A histidine stands on a helical face of this target, a DUF6933 domain-containing protein from Thalassobacillus, offering a ring that can both stack against neighbors and hydrogen-bond. Our starting point is an 83-residue minibinder set against that face. All structures and binding effects here come from calculation, not experiment.

Target: MMQIGVTAKMAKELKKEVQPADAVDGPRIYQWHMNFFTIQRRKCILLMNDETGLNLTLFGLKQEQFKNMDQVIMGSLRELLRLLKVDQVIIDDFLEAGQEIVYTKTHDRSVLGMMNEIKLGMEHSLQGLSYDEIDAIEVNEENNRFILSPLKELKPLDTLIAYYNEND

Starting binder: MLRLLAFMVWRRRRGDMRIAIAYLDGYIYIFRFRADSSEVTAVYAARVDDIYDLDPPVEFREVNPDDPSEVPEEVWELIRALQ

Structure prediction before any mutation:
């Protein structure tokens, strides 16, 4: 079971039932946070794994994608991890809990802080680009290679790999 | 308290863009670096009440990096150590 802590703005856009932060008892590797923002008036989301900082930004979401958020997230995460050249065995294990997603209130302020840092980085790096000039694949690959000070291996991708190398 | 929050590198057609984000005493500082060196080319600052909640969005302004009242020396010491 995957828990996704959602901010107030994100919950408003999802129009799904949001449970209390402690509704799910599971390891941090199956816990995530998601927030909402806009770029050039287009609706976007940022999703981050609590344990590893592995993160996904989706740009320009439409109403249909918000209605099918579970499938959108899981499909996009699997594609991102494949593009990051993560071993398929790790991908399957990392995403196993996503067969069932529960949306809750937020439960980790340090993760929310790292998400804000990723958003600030995007605001500065994408400034002056038209929406059509944004390369979502490139942005997501870059976002997973930044140094984020709370992470055990500093970079999200390195932290994910180290997690599975140390835990079998 | 003084903290490095993030250090970010982007690959661009005209060279890498690099940013460091730091926090001290109610302010977030964003340092932009020259693409091919450790020279800081711009500093932005924003007052924040809570570094874990930037909603509504905080307003960053460019600050004079040579003015100690705008960029404390402790923040500079942290940034120079990244080199």
């Amino acid at each position: 079971m995957m828990q996704i802590g959602v901010t107030a703005k994100m919950a408003k856009e999802l129009k799904k039932e949001v449970q209390p932060a402690d509704a799910v008892d599971g390891p941090r590797i199956y816990q995530w946070h998601m927030n909402f923002f806009t770029i050039q008036r287009r609706k976007c989301i940022l999703l981050m794994n609590d344990e590893t900082g592995l993160n996904l930004t989706l740009f320009g979401l439409k109403q249909e994608q918000f209605k099918n958020m579970d499938q959108v997230i899981m499909g996009s995460l699997r594609e991102l991890l494949r593009l990051l050249k993560v071993d398929q065995v790790i991908i399957d294990d990392f995403l196993e809990a996503g067969q069932e997603i529960v949306y809750t209130k937020t439960h980790d302020r340090s993760v929310l802080g790292m998400m804000n840092e990723i958003k600030l980085g995007m605001e500065h790096s994408l400034q002056g680009l038209s929406y059509d000039e944004i390369d979502a694949i490139e942005v997501n690959e870059e976002n997973n290679r930044f140094i984020l000070s709370p992470l055990k291996e500093l970079k999200p991708l390195d932290t994910l790999i180290a997690y599975y190398n140390e835990n079998d | 308290m003084l903290r490095l929050l993030a250090f970010m590198v982007w690959r661009r057609r005209r060279g890498d863009m690099r940013i460091a984000i730091a926090y001290l005493d109610g302010y977030i500082y964003i340092f932009r670096f020259r693409a091919d060196s450790s020279e800081v080319t711009a500093v932005y600052a924003a007052r924040v009440d809570d570094i874990y909640d930037l909603d509504p969005p905080v307003e960053f302004r460019e600050v004079n990096p040579d003015d100690p009242s705008e960029v404390p020396e402790e923040v500079w010491e942290l940034i120079r150590a990244l080199q």

Residues numbered above 100 belong to the target; lower numbers are the binder's unless marked otherwise. The histidine is H124, and I19, I30 and Y44 gather around it. The binder's first strand pairs with the target's backbone at I147 and S149, while the loop from D50 to D55 reaches R109, N116 and the target's K9. Each candidate is compared with the current lead, initially the starting design.

We begin with I21L + I51P. On the second strand, I21 rests against E117 and L120; in the loop, I51 grazes G113 and N116. The candidate is a poorer predicted binder. P51 keeps those faint contacts, but L21 reaches only E117. Moving the side chain's branch point may leave L120 less well covered.

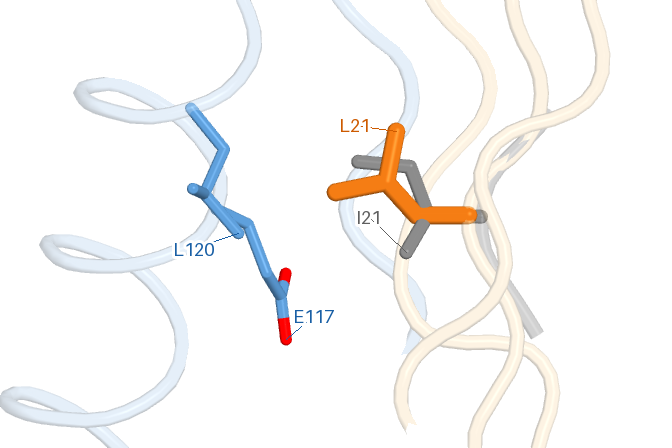
I21L beside the target's E117 and L120, with the old side chain gray, the new one orange and target residues blue. Throughout, dashed lines are the polar contacts of just the one model drawn; the discussion ignores those that don't recur across predictions.

Consider L4R + L5E + F7L + Y52W. The first three residues hydrogen-bond through their backbones to S149 or I147, L5 also touches E117, and Y52 lies against R109 and S110. Predicted binding is greatly reduced, and no reliable bound arrangement emerges. Placing E5 near the acidic E117 could cause repulsion, though any of the substitutions might contribute.

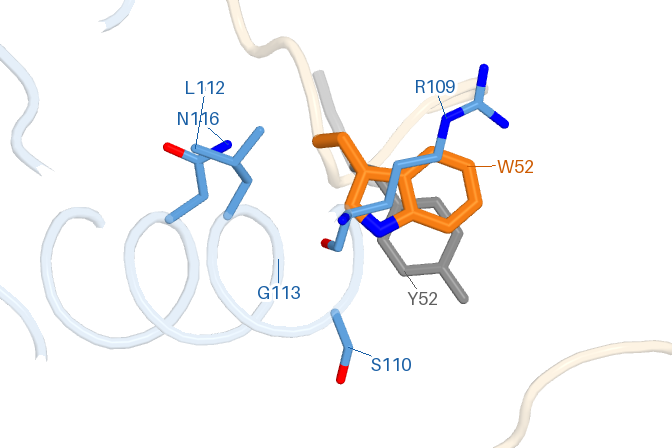
Y52W with the target's R109, S110, L112, G113 and N116.

In F7N + R12F + D50E + I51A, F7 starts against I147, R12 and D50 form salt bridges with E142 and R109, and I51 skims N116. The set is predicted to destabilize the complex severely. Its position on the target is uncertain, but exchanging a hydrophobic ring for a small amide while removing a paired charge plausibly weakens separate anchors.

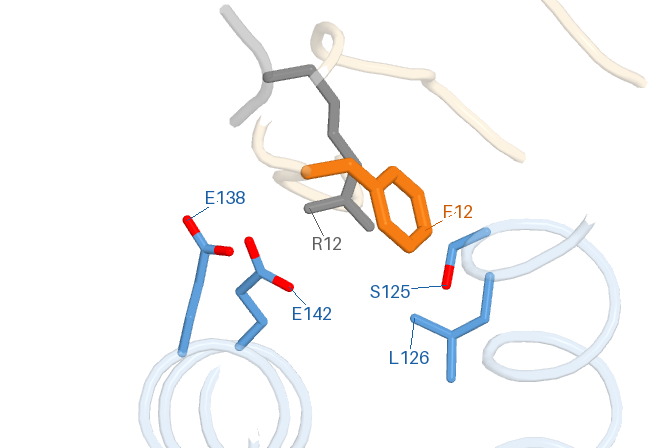
R12F, laid onto the earlier design's pose, near the target's S125, L126, E138 and E142.

L4H + F7M + R12Q + D50E alters the residues bonded to S149, I147, E142 and R109, respectively. This candidate is expected to be a weaker binder. H4 finds S110, G113 and E117, and M7 preserves the contacts with I147, but both salt bridges disappear, which may explain the loss. Glutamate keeps aspartate's charge, yet the longer E50 hardly meets R109.

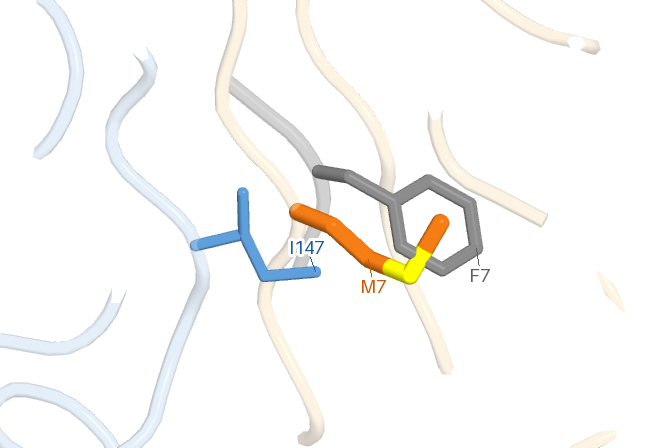
F7M against the target's I147.

L4F + L5Y puts aromatic rings on the first strand, where both leucines hydrogen-bond to S149 and L5 contacts E117. Predicted binding is essentially unchanged, so the current lead stays. F4 meets S110 and P150 but drops its hydrogen bond, while Y5 keeps the backbone pairing and leans on S149 instead of E117. The gains and losses seem to cancel.

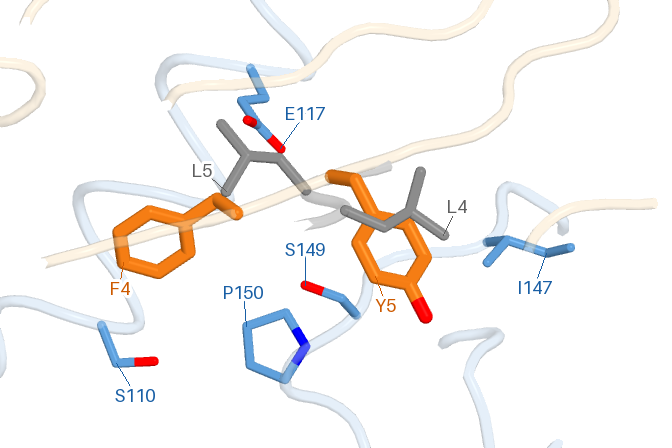
L4F and L5Y among the target's S110, E117, I147, S149 and P150.

Now take I19Y + D50L, which replaces a second-strand neighbor of H124 and the acidic partner of R109. The pair is predicted to impair binding heavily, leaving no dependable model of the complex. Leucine cannot form a salt bridge, and tyrosine may crowd the histidine; the two effects cannot be separated.

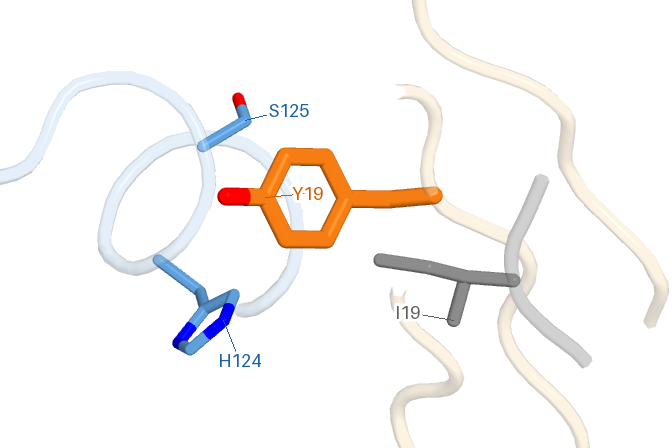
I19Y beside the target's H124 and S125.

M8L + R12E involves the methionine nestled among E117, I118, G121 and F146, and the arginine paired with E142. The result is a much poorer predicted binder that cannot be placed with confidence. Charge reversal probably sets E12 against E142, and branched leucine may fit less easily than flexible methionine.

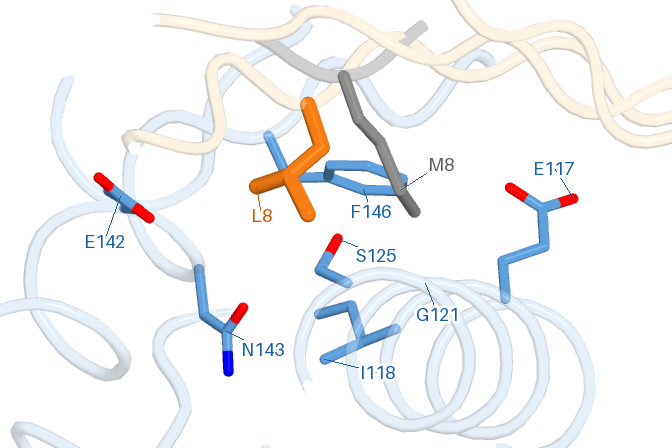
M8L amid the target's E117, I118, G121, S125, E142, N143 and F146.

With R11H + Y52Q, the original arginine only brushes E138 and E142, while the tyrosine covers R109 and S110 and bonds through its backbone to N116. Predicted binding falls sharply. H11 reaches L129 and Q52 hydrogen-bonds to R109, but L5 loses its backbone pairing with S149, F7 its side-chain contact with I147, and M8 its contact with G121. A loosened first strand may outweigh the local gains.

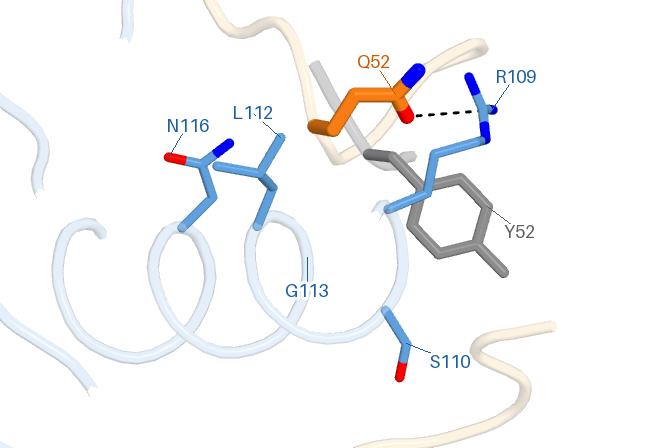
Y52Q with the target's R109, S110, L112, G113 and N116.

L5H + A6V + R12Y + I21N replaces three neighbors of E117 along with the arginine that binds E142. These substitutions are predicted to destabilize the complex. N21 hydrogen-bonds to the backbone of E117, but H5 and V6 make only glancing contacts, Y12 has no steady partner, and L4 lets go of S149. Again the first strand appears to suffer.

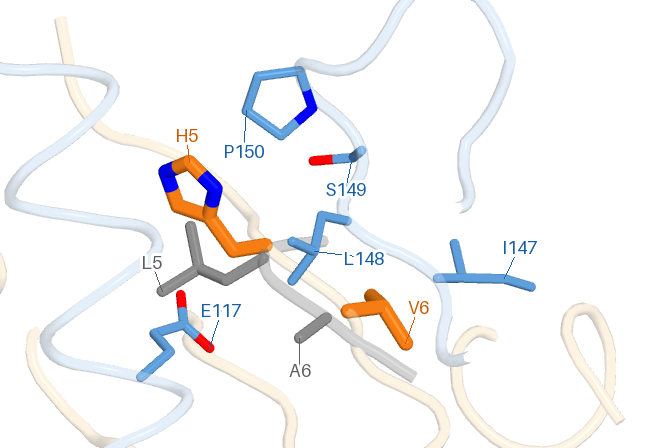
L5H and A6V near the target's E117, I147, L148, S149 and P150.

R32M + D53E changes two marginal contacts: R32, on the third strand, skims H124, and D53 skims N116. Predicted binding is reduced. M32 settles against H124 and the backbone of E53 bonds to N116, while M8 loses G121. With more apparently gained than lost, the contacts do not readily explain this outcome.

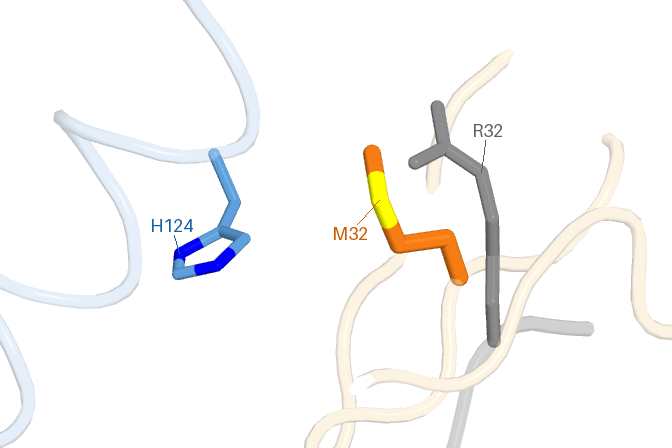
R32M beside the target's H124.

R12M + D53F + L54K + F60A is confined to loops. R12 pairs with E142, D53 and L54 lie by N116, and F60 contacts L120. We get a far weaker expected binder, with no trustworthy placement. Losing a salt bridge and stripping hydrophobic cover from L120 are both plausible causes.

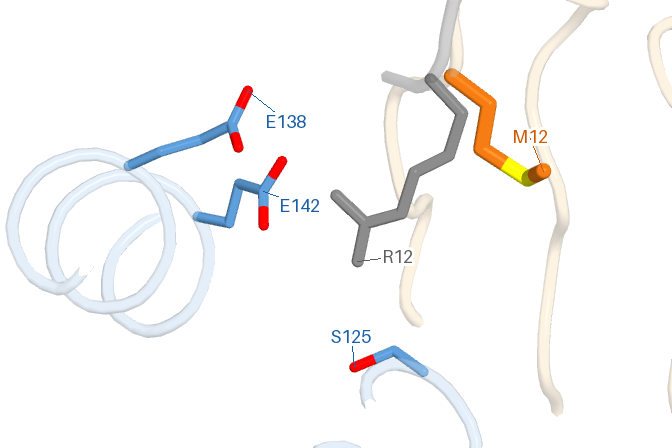
R12M, laid onto the earlier design's pose, near the target's S125, E138 and E142.

In L5F + F7W + D50E + D53Q, the first two residues pair with S149 and I147, D50 binds R109, and D53 grazes N116. The combination is predicted to impair binding greatly, and the docking is unresolved. Position 5 has already accepted a ring, so suspicion falls more on bulky W7 or the loop substitutions.

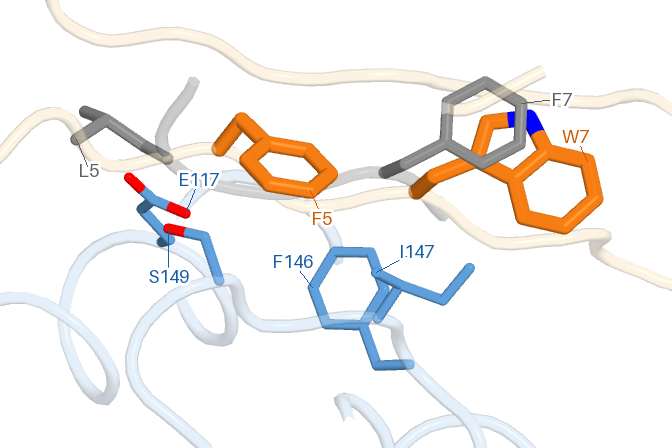
L5F and F7W alongside the target's E117, F146, I147 and S149.

Next comes A6F + V9G + Y44R + D50Q. A6 sits against E117, V9 brushes F146, Y44 on the fourth strand flanks H124, and D50 pairs with R109. The predicted complex is strongly destabilized, with no clear binding geometry. Phenylalanine may overfill alanine's space, glycine tends to weaken strands, and glutamine lacks the charge for a salt bridge.

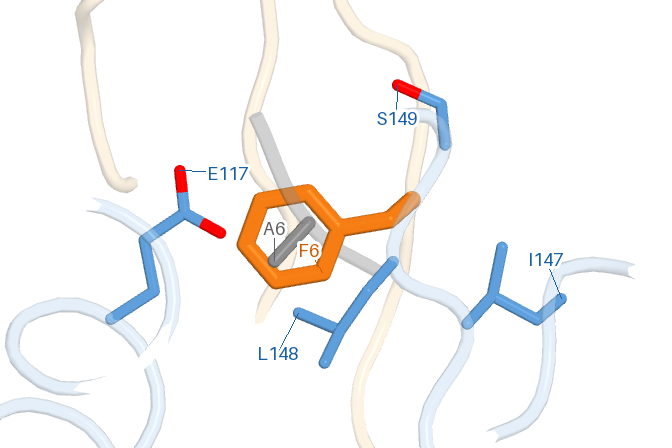
A6F near the target's E117, I147, L148 and S149.

W10V + L54P replaces a tryptophan that spans G121, S125, E142 and F146 and hydrogen-bonds to S125, plus a leucine resting on N116. Predicted binding is improved, and this candidate becomes the current lead. V10 retains S125 and F146, while P54 reaches the target's T7 and L112 and bonds through its backbone to the target's N35. R12 also gains a hydrogen bond to the backbone of S125. Valine suits a strand and proline may steady the loop, but neither can be credited alone.

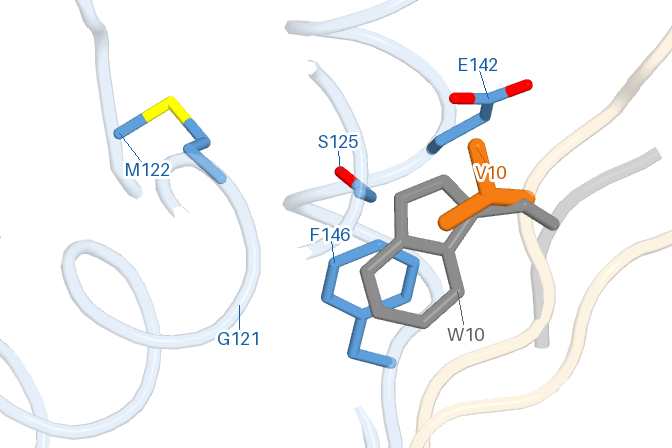
W10V among the target's G121, M122, S125, E142 and F146.

On that background comes L2V + I21L + V48Y + I51P. L2 and V48 have no steady partners, I21 contacts E117, and the backbone of I51 bonds to N116. This is a much better predicted binder, and all four substitutions join the current lead. V2 remains free, L21 and P51 keep the existing contacts, and both Y48 and V58 now meet L120. Since I21L + I51P was unfavorable earlier, covering this hydrophobic leucine is an attractive explanation, although the background has also changed.

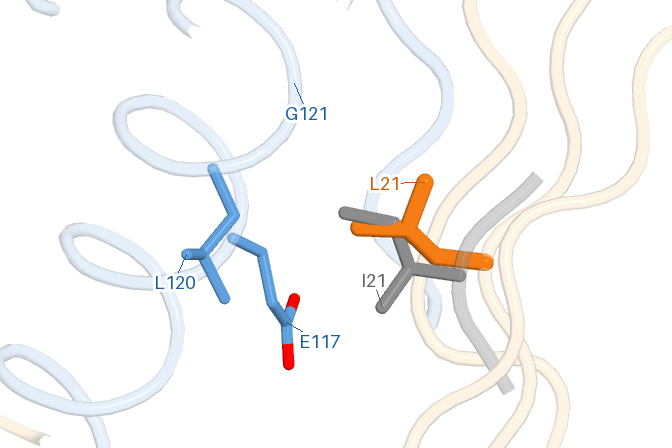
I21L with the target's E117, L120 and G121.

R14S + R32K changes a loop arginine with no steady partner and one that now lies against H124 and hydrogen-bonds to it. Predicted binding is greatly reduced. S14 stays free, and K32 still touches H124 while bonding to its backbone and to Q127. Y48 and V58 leave L120, with L21 and P56 taking over. That rearrangement may be costly, but the contacts alone hardly explain so large a drop.

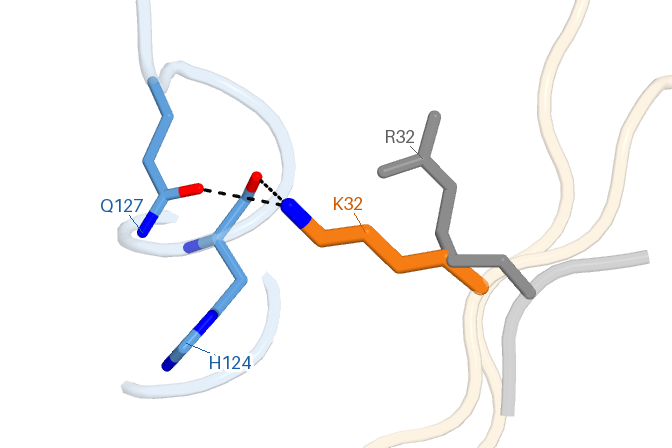
R32K beside the target's H124 and Q127.

In V10H + D50W + P56N + F60M, V10 starts against S125 and F146, D50 pairs with R109, P56 rests on N116, and F60 skims L120. The candidate is expected to be a much weaker binder. H10 hydrogen-bonds to S125 and E142, and M60 stays peripheral, but W50 and N56 find no steady partners. With P51 also losing N116 and Y48 losing L120, a disrupted loop probably outweighs the new bonds.

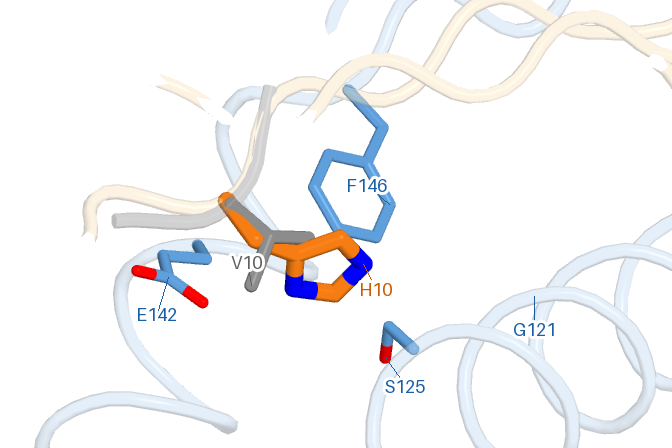
V10H among the target's G121, S125, E142 and F146.

The best design overall therefore carries L2V + W10V + I21L + V48Y + I51P + L54P. It is a far better predicted binder than the start, with a confidently modelled interface.

Final binder: MVRLLAFMVVRRRRGDMRIALAYLDGYIYIFRFRADSSEVTAVYAARYDDPYDPDPPVEFREVNPDDPSEVPEEVWELIRALQ

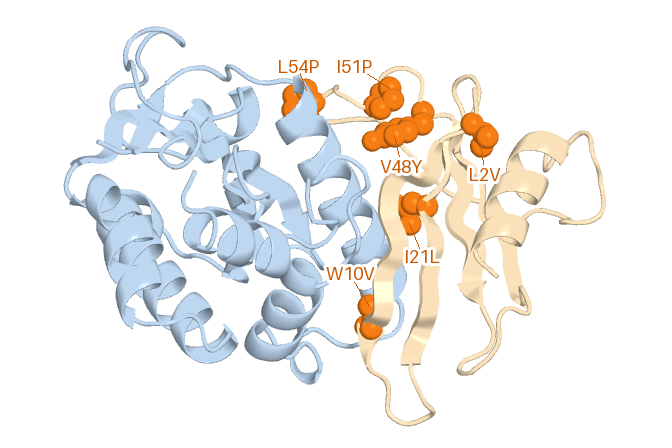
The whole final complex, with the target pale blue, the binder pale orange and side chains that differ from the start as orange spheres.

What does this target want? The predictions favor a first strand whose backbone pairs with I147 and S149 through positions 5 and 7, with hydrophobic F7 against I147, flexible M8 against G121 and F146, and compact V10 beside S125. Positions 4 and 5 can take rings. Along the helix, they favor I19, I30, Y44 and hydrogen-bonding R32 around H124, with the nonpolar surfaces of Y48 and V58 covering L120. In the loop, they favor the short acids D50 and D55 opposite R109 and the target's K9, aromatic Y52, and prolines at 51 and 54, whose backbones bond to N116 and the target's N35.

The predictions discourage replacing D50 or R12: every such candidate fares worse, although neither position is changed alone. They also caution against loosening the first strand, or accepting a new hydrogen bond at the expense of established contacts elsewhere.